Antibody mutations at a two-loop surface of methionine--tRNA ligase

The surface covered by this binder consisted of two loops and their flanking strands on methionine--tRNA ligase from candidate phyla bacteria. One loop was largely polar and charged, while the other presented methionines beside an arginine and a lysine.

Target sequence: MATIDDFHKIEMKVGTIISTEEIEGSDKLLKLKVDFGEESPRQVLSGIKNKVSTEALVGKQFPFVTNLEPRKMMGLESQAMILGAGDGEVFALFNPTNEVPSGTKLK

Starting antibody Fv: VH: QITLKESGPTLVKPTQTLTLTCTFSGFSFTGSGIVMSWIRQPPGKALEWLALILADGLKLNNPSLKSRLTVTKDTSKNQVVLTMTNMDPVDTATYYCARATPDIGYGYWGQGTLVTVSS VL: DIQMTQSPSSLSTSVGDRVTITCRASQGIYDGLAWYQQKPGKAPKLLIYEASTLASGVASRFSGSGSGTDFTFTISSLQPEDVATYFCQQLYDVPLTFGQGTKLEIK

Predicted starting complex, target first:
Amino acid sequence: MATIDDFHKIEMKVGTIISTEEIEGSDKLLKLKVDFGEESPRQVLSGIKNKVSTEALVGKQFPFVTNLEPRKMMGLESQAMILGAGDGEVFALFNPTNEVPSGTKLK
Amino acid sequence: QITLKESGPTLVKPTQTLTLTCTFSGFSFTGSGIVMSWIRQPPGKALEWLALILADGLKLNNPSLKSRLTVTKDTSKNQVVLTMTNMDPVDTATYYCARATPDIGYGYWGQGTLVTVSS
Amino acid sequence: DIQMTQSPSSLSTSVGDRVTITCRASQGIYDGLAWYQQKPGKAPKLLIYEASTLASGVASRFSGSGSGTDFTFTISSLQPEDVATYFCQQLYDVPLTFGQGTKLEIK
Repeated sequence: MATIDDFHKIEMKVGTIISTEEIEGSDKLLKLKVDFGEESPRQVLSGIKNKVSTEALVGKQFPFVTNLEPRKMMGLESQAMILGAGDGEVFALFNPTNEVPSGTKLK
Repeated sequence: QITLKESGPTLVKPTQTLTLTCTFSGFSFTGSGIVMSWIRQPPGKALEWLALILADGLKLNNPSLKSRLTVTKDTSKNQVVLTMTNMDPVDTATYYCARATPDIGYGYWGQGTLVTVSS
Repeated sequence: DIQMTQSPSSLSTSVGDRVTITCRASQGIYDGLAWYQQKPGKAPKLLIYEASTLASGVASRFSGSGSGTDFTFTISSLQPEDVATYFCQQLYDVPLTFGQGTKLEIK
């Protein structure tokens, strides 16, 4: 059973996707540059290629987990994790109802 | 059709430097996620990953061989080159060029070239 | 370095039998694992990636499962053409280590 203290160990922030880049030859992976109001954008590697259009991503805000150990793929780092809902054919991302500053914490 | 082919010497003397060239076709090595690599297999033994290079020039080497390995690319010739210094008989292996993406792994391999290191 | 311990090292069984091979990683690698088939004198062939995804053109009798540190590769019904050596490889961090291989033979 998770406690409220367990929940508070996870840091979630609103990130603004600045750009996306497809990885040639990959069937699932997008490379995202995400602004969290930090000195520089973070690189995020996410398996959402072909599940969401570029129009739904670039310039838009989404919740991310920001304090996990960076995930590695062949030694390349992913520095945050976008939150999604769904499994297989059903998939959705989440947007704030109002724009907030990049880096705004979720509670 | 994606193809990869290794070329270079098949016999090298101890202490010499090995240079192998991977020539590929069917894709452009300008994609941000394409990973070109060298992997070797001593006769009858497990595969050993040696190094990778990305189109932007990022390189990662096997730490156990780091000072001996150099990987370079020539995008205009569709080539990736492995240089390995101070060869020893234990380096006798089939050397493969391979192409990957971070999520899929090594979907394309050359046929390999056997390099024998002996006096 | 992440060590990959593959079991068994060799296996002899009959056509039509179910074959199971395991790999254990020395630390968590999420689903960053691939399985390869290698026949004598040939380069490896990718069968499974991301632990459980079947590569294009690969027969459906091959499957993979697992995440974290423990992974399983299965051939549901062994065919004569499946005689080969099978390797796992972790794709989480460099060096991108392989298991030592499982030599599969038919009785």

All structures and binding effects here were computed, and only experiments could confirm them. Numbering is sequential along each chain. Antibody residues are labelled heavy or light, and unlabelled residues belong to the target.

At the start, Met74 lay among heavy Val35, Ala100, Pro102 and Tyr106 and light Leu91 and Leu96. Light Asp31, Glu50 and Asp93 formed salt bridges with the target's Arg71, Lys28 and Lys72, respectively. Each round was built on, and compared with, the best design so far, called the reference.

In round 1, heavy L58E in CDR-H2 left predicted binding essentially unchanged. Leucine and glutamate each only grazed Leu76, so the position was probably too peripheral for the new charge to matter. The starting design remained the reference.

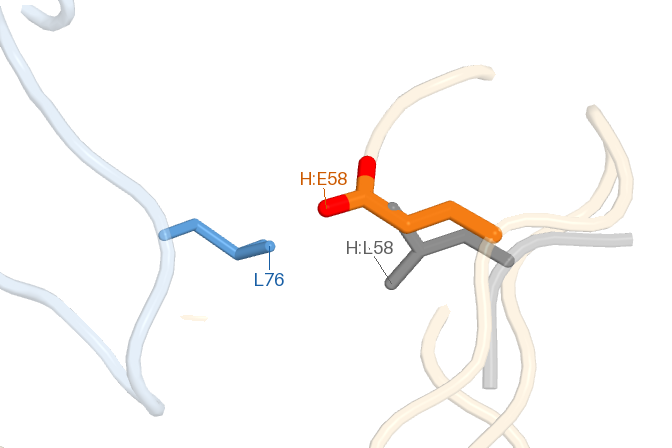
Heavy L58E beside Leu76, with the old side chain in gray, the new one in orange and the target in blue. Only one of the repeated predictions is pictured each time, with dashes for its possible hydrogen bonds; only those that persist from model to model count as bonds in the text.

Round 2 tried light D93G in CDR-L3, and predicted binding was weaker. The aspartate had rested against Lys72 and paired with its charge, whereas the glycine could not be placed reliably. Losing the salt bridge was a likely cost, perhaps along with a looser loop.

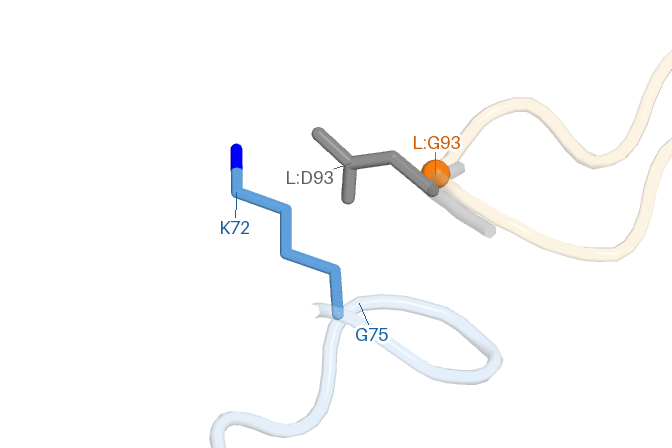
Light D93G with the target's Lys72 and Gly75.

Heavy P102L in CDR-H3, the mutation of round 3, improved predicted binding. Proline had contacted Leu29, Met73 and Met74; leucine kept both methionines and reached Leu76 in place of Leu29. The longer side chain may have fitted this hydrophobic patch better, even though heavy Asp103 lost packing on Ser26, heavy Tyr106 drew away from Met74, and light Tyr49 lost a hydrogen bond to Asp27. This design became the reference.

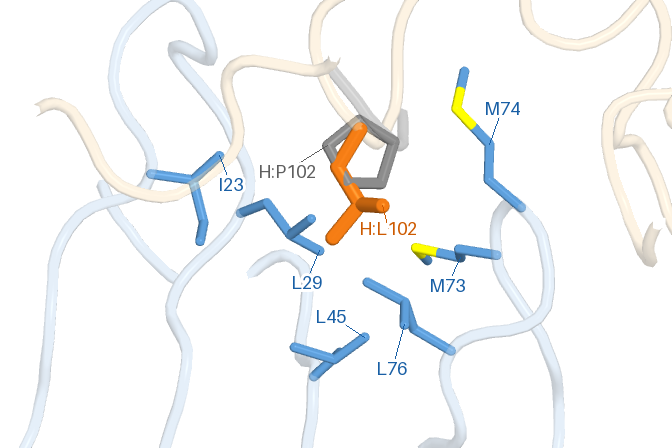
Heavy P102L among the target's Leu29, Met73, Met74 and Leu76.

Round 4, heavy I34V/T101N in CDR-H1 and CDR-H3, came out behind in the prediction. The shorter valine retained little of isoleucine's packing on Glu24. Asparagine hydrogen-bonded to the Glu24 backbone and stayed against Gly25, but gave up threonine's contact with Ser26. Lost packing may have outweighed the new bond, although the two effects could not be separated.

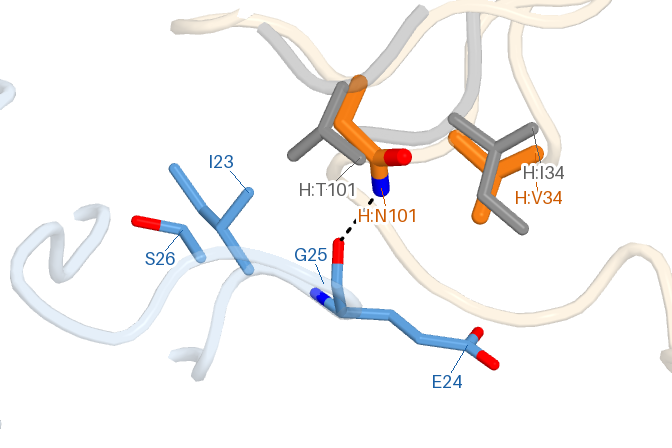
Heavy I34V/T101N along the target stretch from Ile23 to Ser26.

In round 5, heavy T101G/L102I was predicted to destabilize the complex. Glycine only brushed Gly25 and Met74, where threonine had packed against Gly25 and Ser26. Isoleucine kept leucine's partners, and heavy residues 32 to 34 gained hydrogen bonds to the backbone of Glu22 and Glu24. The missing threonine was the more visible loss, but isoleucine's branching could also have contributed.

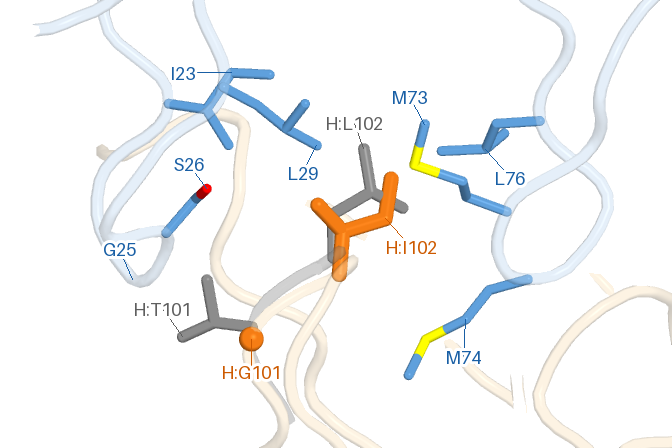
Heavy T101G/L102I with the target's Gly25, Ser26, Met73, Met74 and Leu76.

Predicted binding was reduced by heavy D103S in round 6. This CDR-H3 aspartate had hydrogen-bonded to Ser26 and leaned on Leu29, and serine exchanged both for a contact with Met73. Although serine can form hydrogen bonds, it was probably too short to make this one.

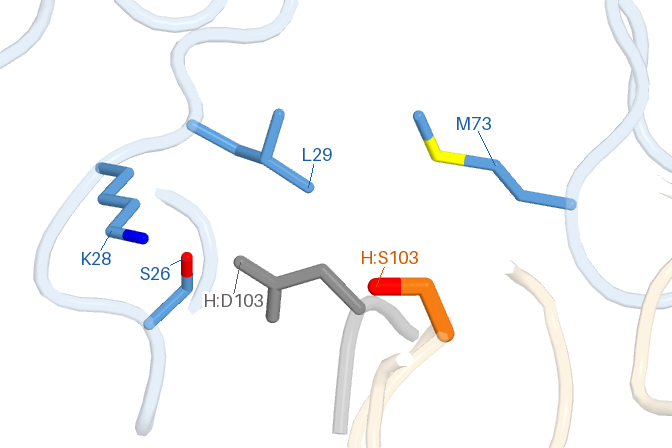
Heavy D103S near the target's Ser26, Lys28, Leu29 and Met73.

Round 7 combined heavy L60M/light Y92D and finished about level in the prediction, leaving the reference as it was. The methionine in CDR-H2 added Leu76 to an existing contact with Gly75. In CDR-L3, aspartate lost tyrosine's packing on Arg71 and Lys72 but preserved the main-chain hydrogen bonds to Met74 and Gly75. A gain may have offset a loss, or neither mattered much.

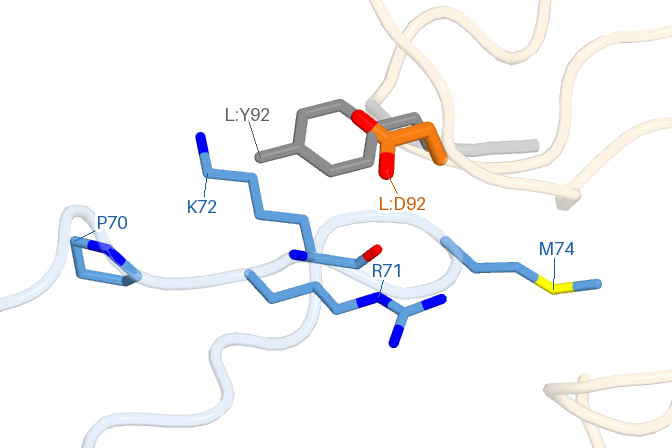
Light Y92D with the target's Pro70, Arg71, Lys72 and Met74.

With light L91I in round 8, predicted binding was stronger. Both isomers packed against Met74 from CDR-L3 and made a main-chain hydrogen bond to it, so the contacts did not explain the difference. Branching closer to the backbone might have refined the fit or steadied the loop. The mutation joined heavy P102L in the reference.

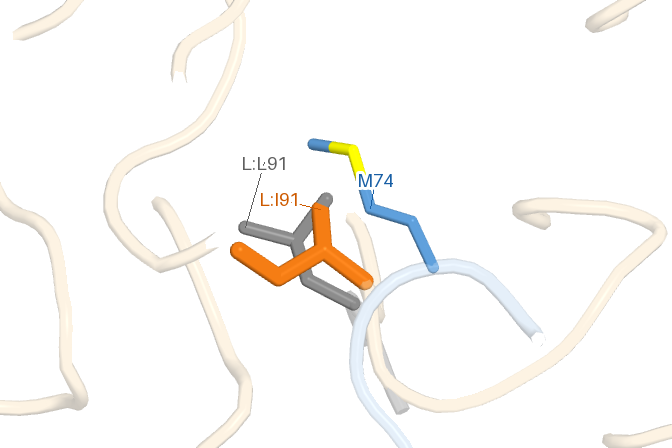
Light L91I beside the target's Met74.

Round 9 introduced heavy S32R/L102I, which was expected to hurt binding. In the current reference, heavy Ser32 in CDR-H1 packed against Glu21 and hydrogen-bonded to it. Arginine made a salt bridge there and kept the main-chain bond to Glu24, but brought its positive charge close to Lys31. Isoleucine held Leu76 and traded both methionines for Leu29. Either repulsion or altered packing could have been responsible.

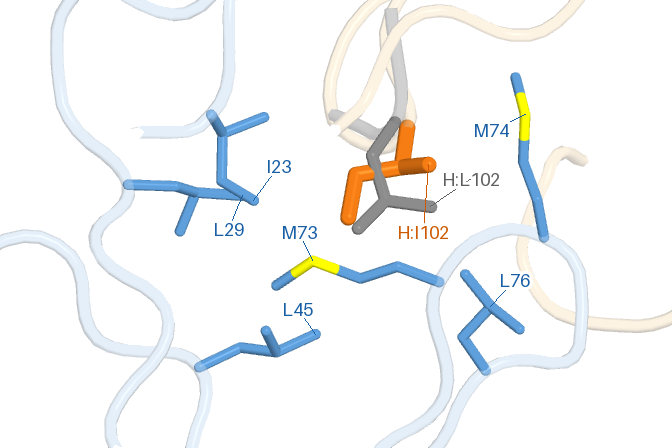
Heavy L102I among the target's Leu29, Met73, Met74 and Leu76.

In round 10, heavy G33L made predicted binding much weaker. Leucine packed against Ile23, which glycine had scarcely reached, and heavy Tyr106 returned to Met74. However, neighbouring heavy Ser32 lost its packing on Glu21 and its main-chain bond to Glu24. Making room for a side chain apparently disturbed the way CDR-H1 lay on the target.

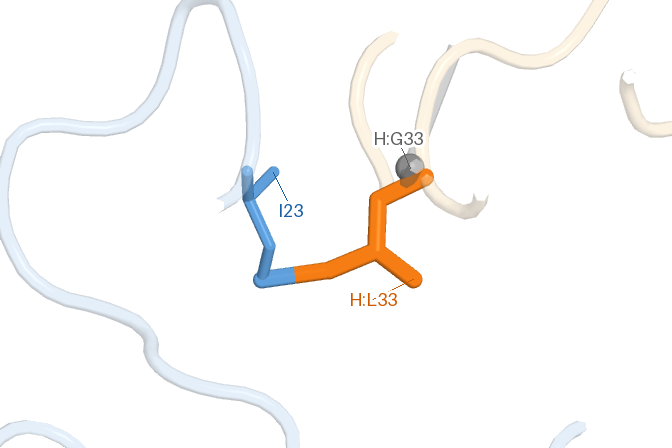
Heavy G33L next to the target's Ile23.

Heavy D56A/light I91F fell far behind in the prediction in round 11. The CDR-H2 aspartate had made only glancing contact with Lys31, while the isoleucine had sat directly against Met74. Neither replacement had a well-defined position. An aromatic ring crowding Met74 was a plausible cause, but that mutation was not tested alone.

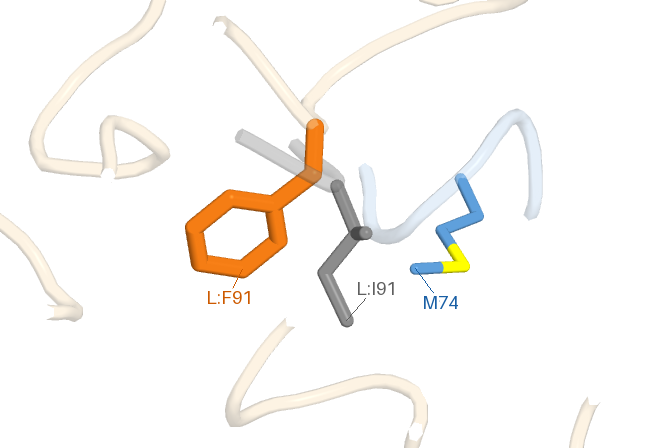
Light I91F with the target's Met74.

Round 12, heavy L54V/D103V, greatly reduced predicted binding. Shortening heavy residue 54 in CDR-H2 removed its packing on Leu76, and valine at heavy 103 could not supply the hydrogen bond to Ser26. Heavy Thr101 also shifted from Gly25 and Ser26 to Glu24, and light Glu50 lost its salt bridge with Lys28. New packing by heavy Ile104 and Tyr106 did not appear to compensate for this wider rearrangement.

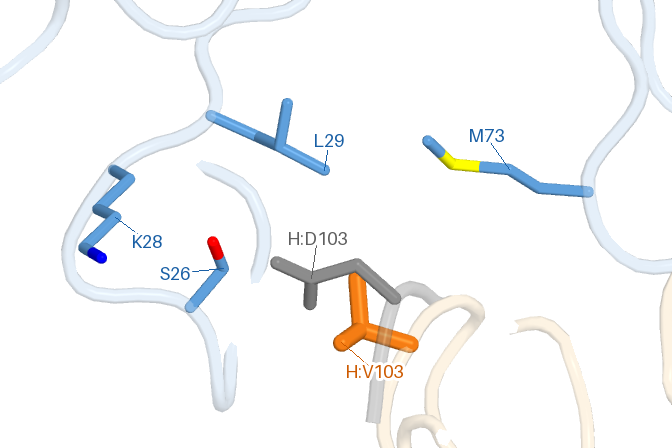
Heavy D103V near the target's Ser26, Lys28, Leu29 and Met73.

In round 13, heavy G33Y/Y106D was predicted to destabilize the complex severely. The original residues had only skimmed Ile23 and Met74, respectively, and neither new one could be modelled with confidence. Bulk at heavy 33 was suspect given round 10, though a charge near the hydrophobic surroundings of Met74 may have added to the cost.

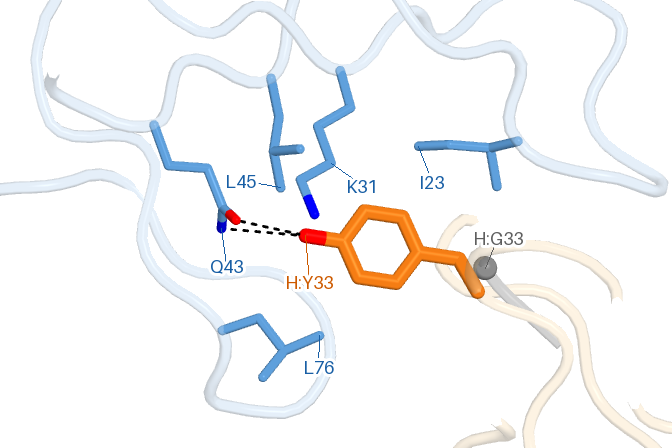
Heavy G33Y with the target's Ile23, Lys31, Gln43, Leu45 and Leu76.

Round 14 tested heavy T101L, and predicted binding was weaker. Leucine stayed on Gly25 but lost Ser26. Elsewhere, heavy Ser32 lost its main-chain bond to Glu24, and heavy Leu102 came off Met73. The compact threonine seemed to suit this tight polar turn better than a larger hydrophobic residue.

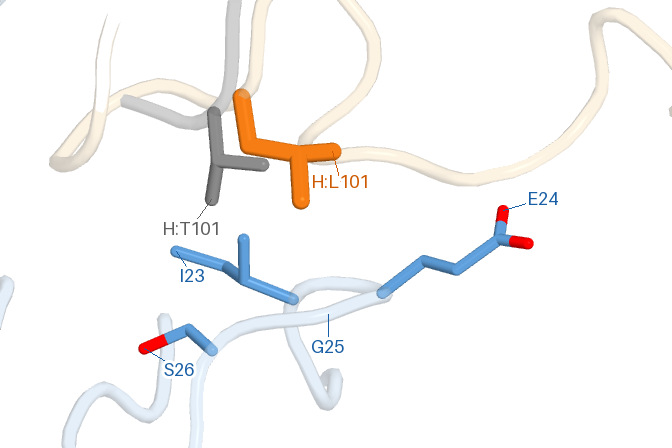
Heavy T101L beside the target's Ile23, Glu24, Gly25 and Ser26.

Heavy S32Y/L60K came out ahead in the prediction in round 15. Tyrosine gave up serine's hydrogen bond to Glu21 but spread across Glu21, Ile23 and Lys31, with the main-chain bond to Glu24 intact. Lysine retained little of leucine's contact with Gly75, and heavy Leu102 lost Met73. A broad, uncharged ring lying over mixed charges offered a reasonable explanation, although the gain could be assigned only to the pair. Both entered the reference.

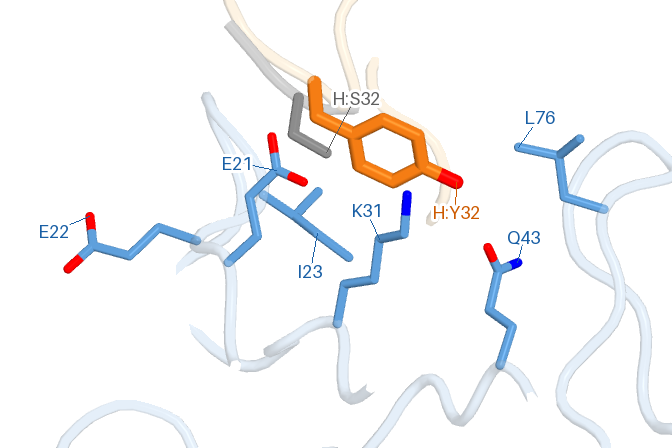
Heavy S32Y with the target's Glu21, Ile23 and Lys31.

Round 16 applied heavy G33L to this new reference, and predicted binding was sharply reduced. Glycine had lightly touched Ile23 and Glu24, while the leucine's placement was uncertain. The agreement with round 10 suggested that the loop needed glycine's small size or backbone freedom whether serine or tyrosine preceded it.

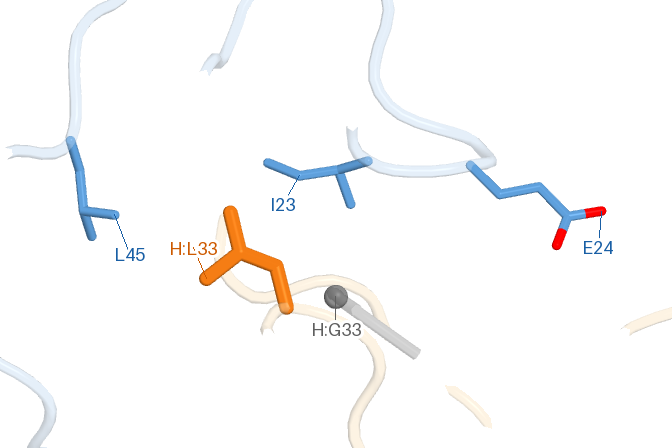
Heavy G33L near the target's Ile23, Glu24 and Leu45.

In round 17, heavy G33L/T101L was expected to hurt binding badly. Neither leucine could be located reliably, so nothing clearly replaced threonine's packing on Gly25 and Ser26. Each mutation had been unfavorable alone, and combining them brought no rescue.

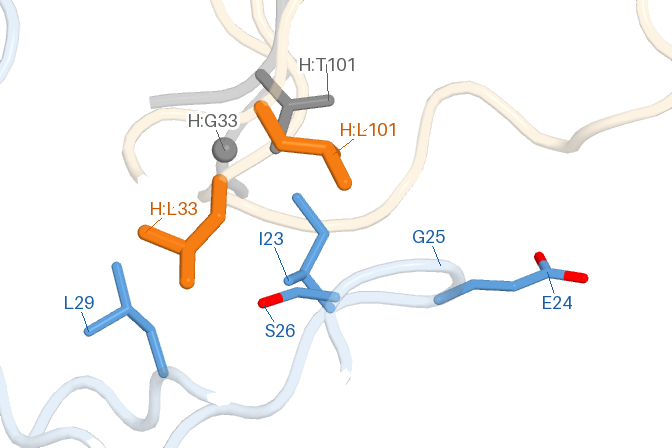
Heavy G33L/T101L with the target's Ile23 to Ser26 and Leu29.

The best design overall was the reference from round 15, carrying heavy S32Y/L60K/P102L and light L91I. Its predicted binding was much stronger than that of the start, and its interface was modelled with moderate confidence.

Final sequence: VH: QITLKESGPTLVKPTQTLTLTCTFSGFSFTGYGIVMSWIRQPPGKALEWLALILADGLKKNNPSLKSRLTVTKDTSKNQVVLTMTNMDPVDTATYYCARATLDIGYGYWGQGTLVTVSS VL: DIQMTQSPSSLSTSVGDRVTITCRASQGIYDGLAWYQQKPGKAPKLLIYEASTLASGVASRFSGSGSGTDFTFTISSLQPEDVATYFCQQIYDVPLTFGQGTKLEIK

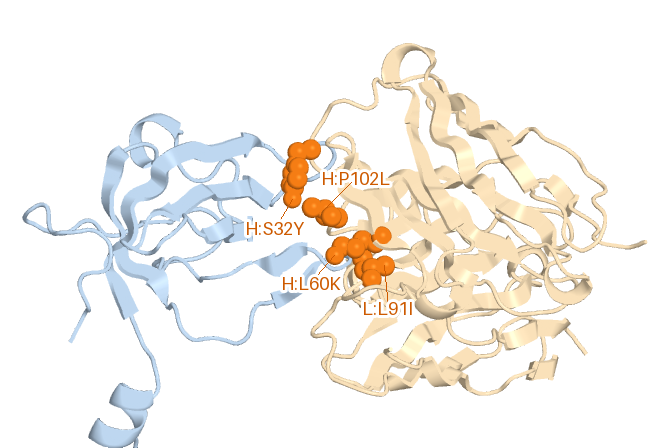
The final complex, with the target in pale blue, the antibody in pale orange and the side chains of heavy S32Y/L60K/P102L and light L91I as orange spheres.

The predictions favored a binder that enclosed Met74 in aliphatic side chains, here heavy Val35 and Ala100 with light Ile91 and Leu96, while the backbone of light residues 91 and 92 hydrogen-bonded to that target loop. At heavy 102 they preferred leucine to proline, with the leucine finally resting on Ile23 and Leu76. Acidic residues at light 31, 50 and 93 matched the target's positive charges, although only light 93 was tested.

Along the other loop, the predictions favored threonine at heavy 101 against Gly25 and Ser26, aspartate at heavy 103 to bond with Ser26, and glycine at heavy 33. Tyrosine at heavy 32 was favored in company with lysine at heavy 60. The changes to avoid were bulk at heavy 33, loss of the aspartate at heavy 103 or light 93, replacement of heavy Thr101 and, less certainly, an aromatic ring at light 91.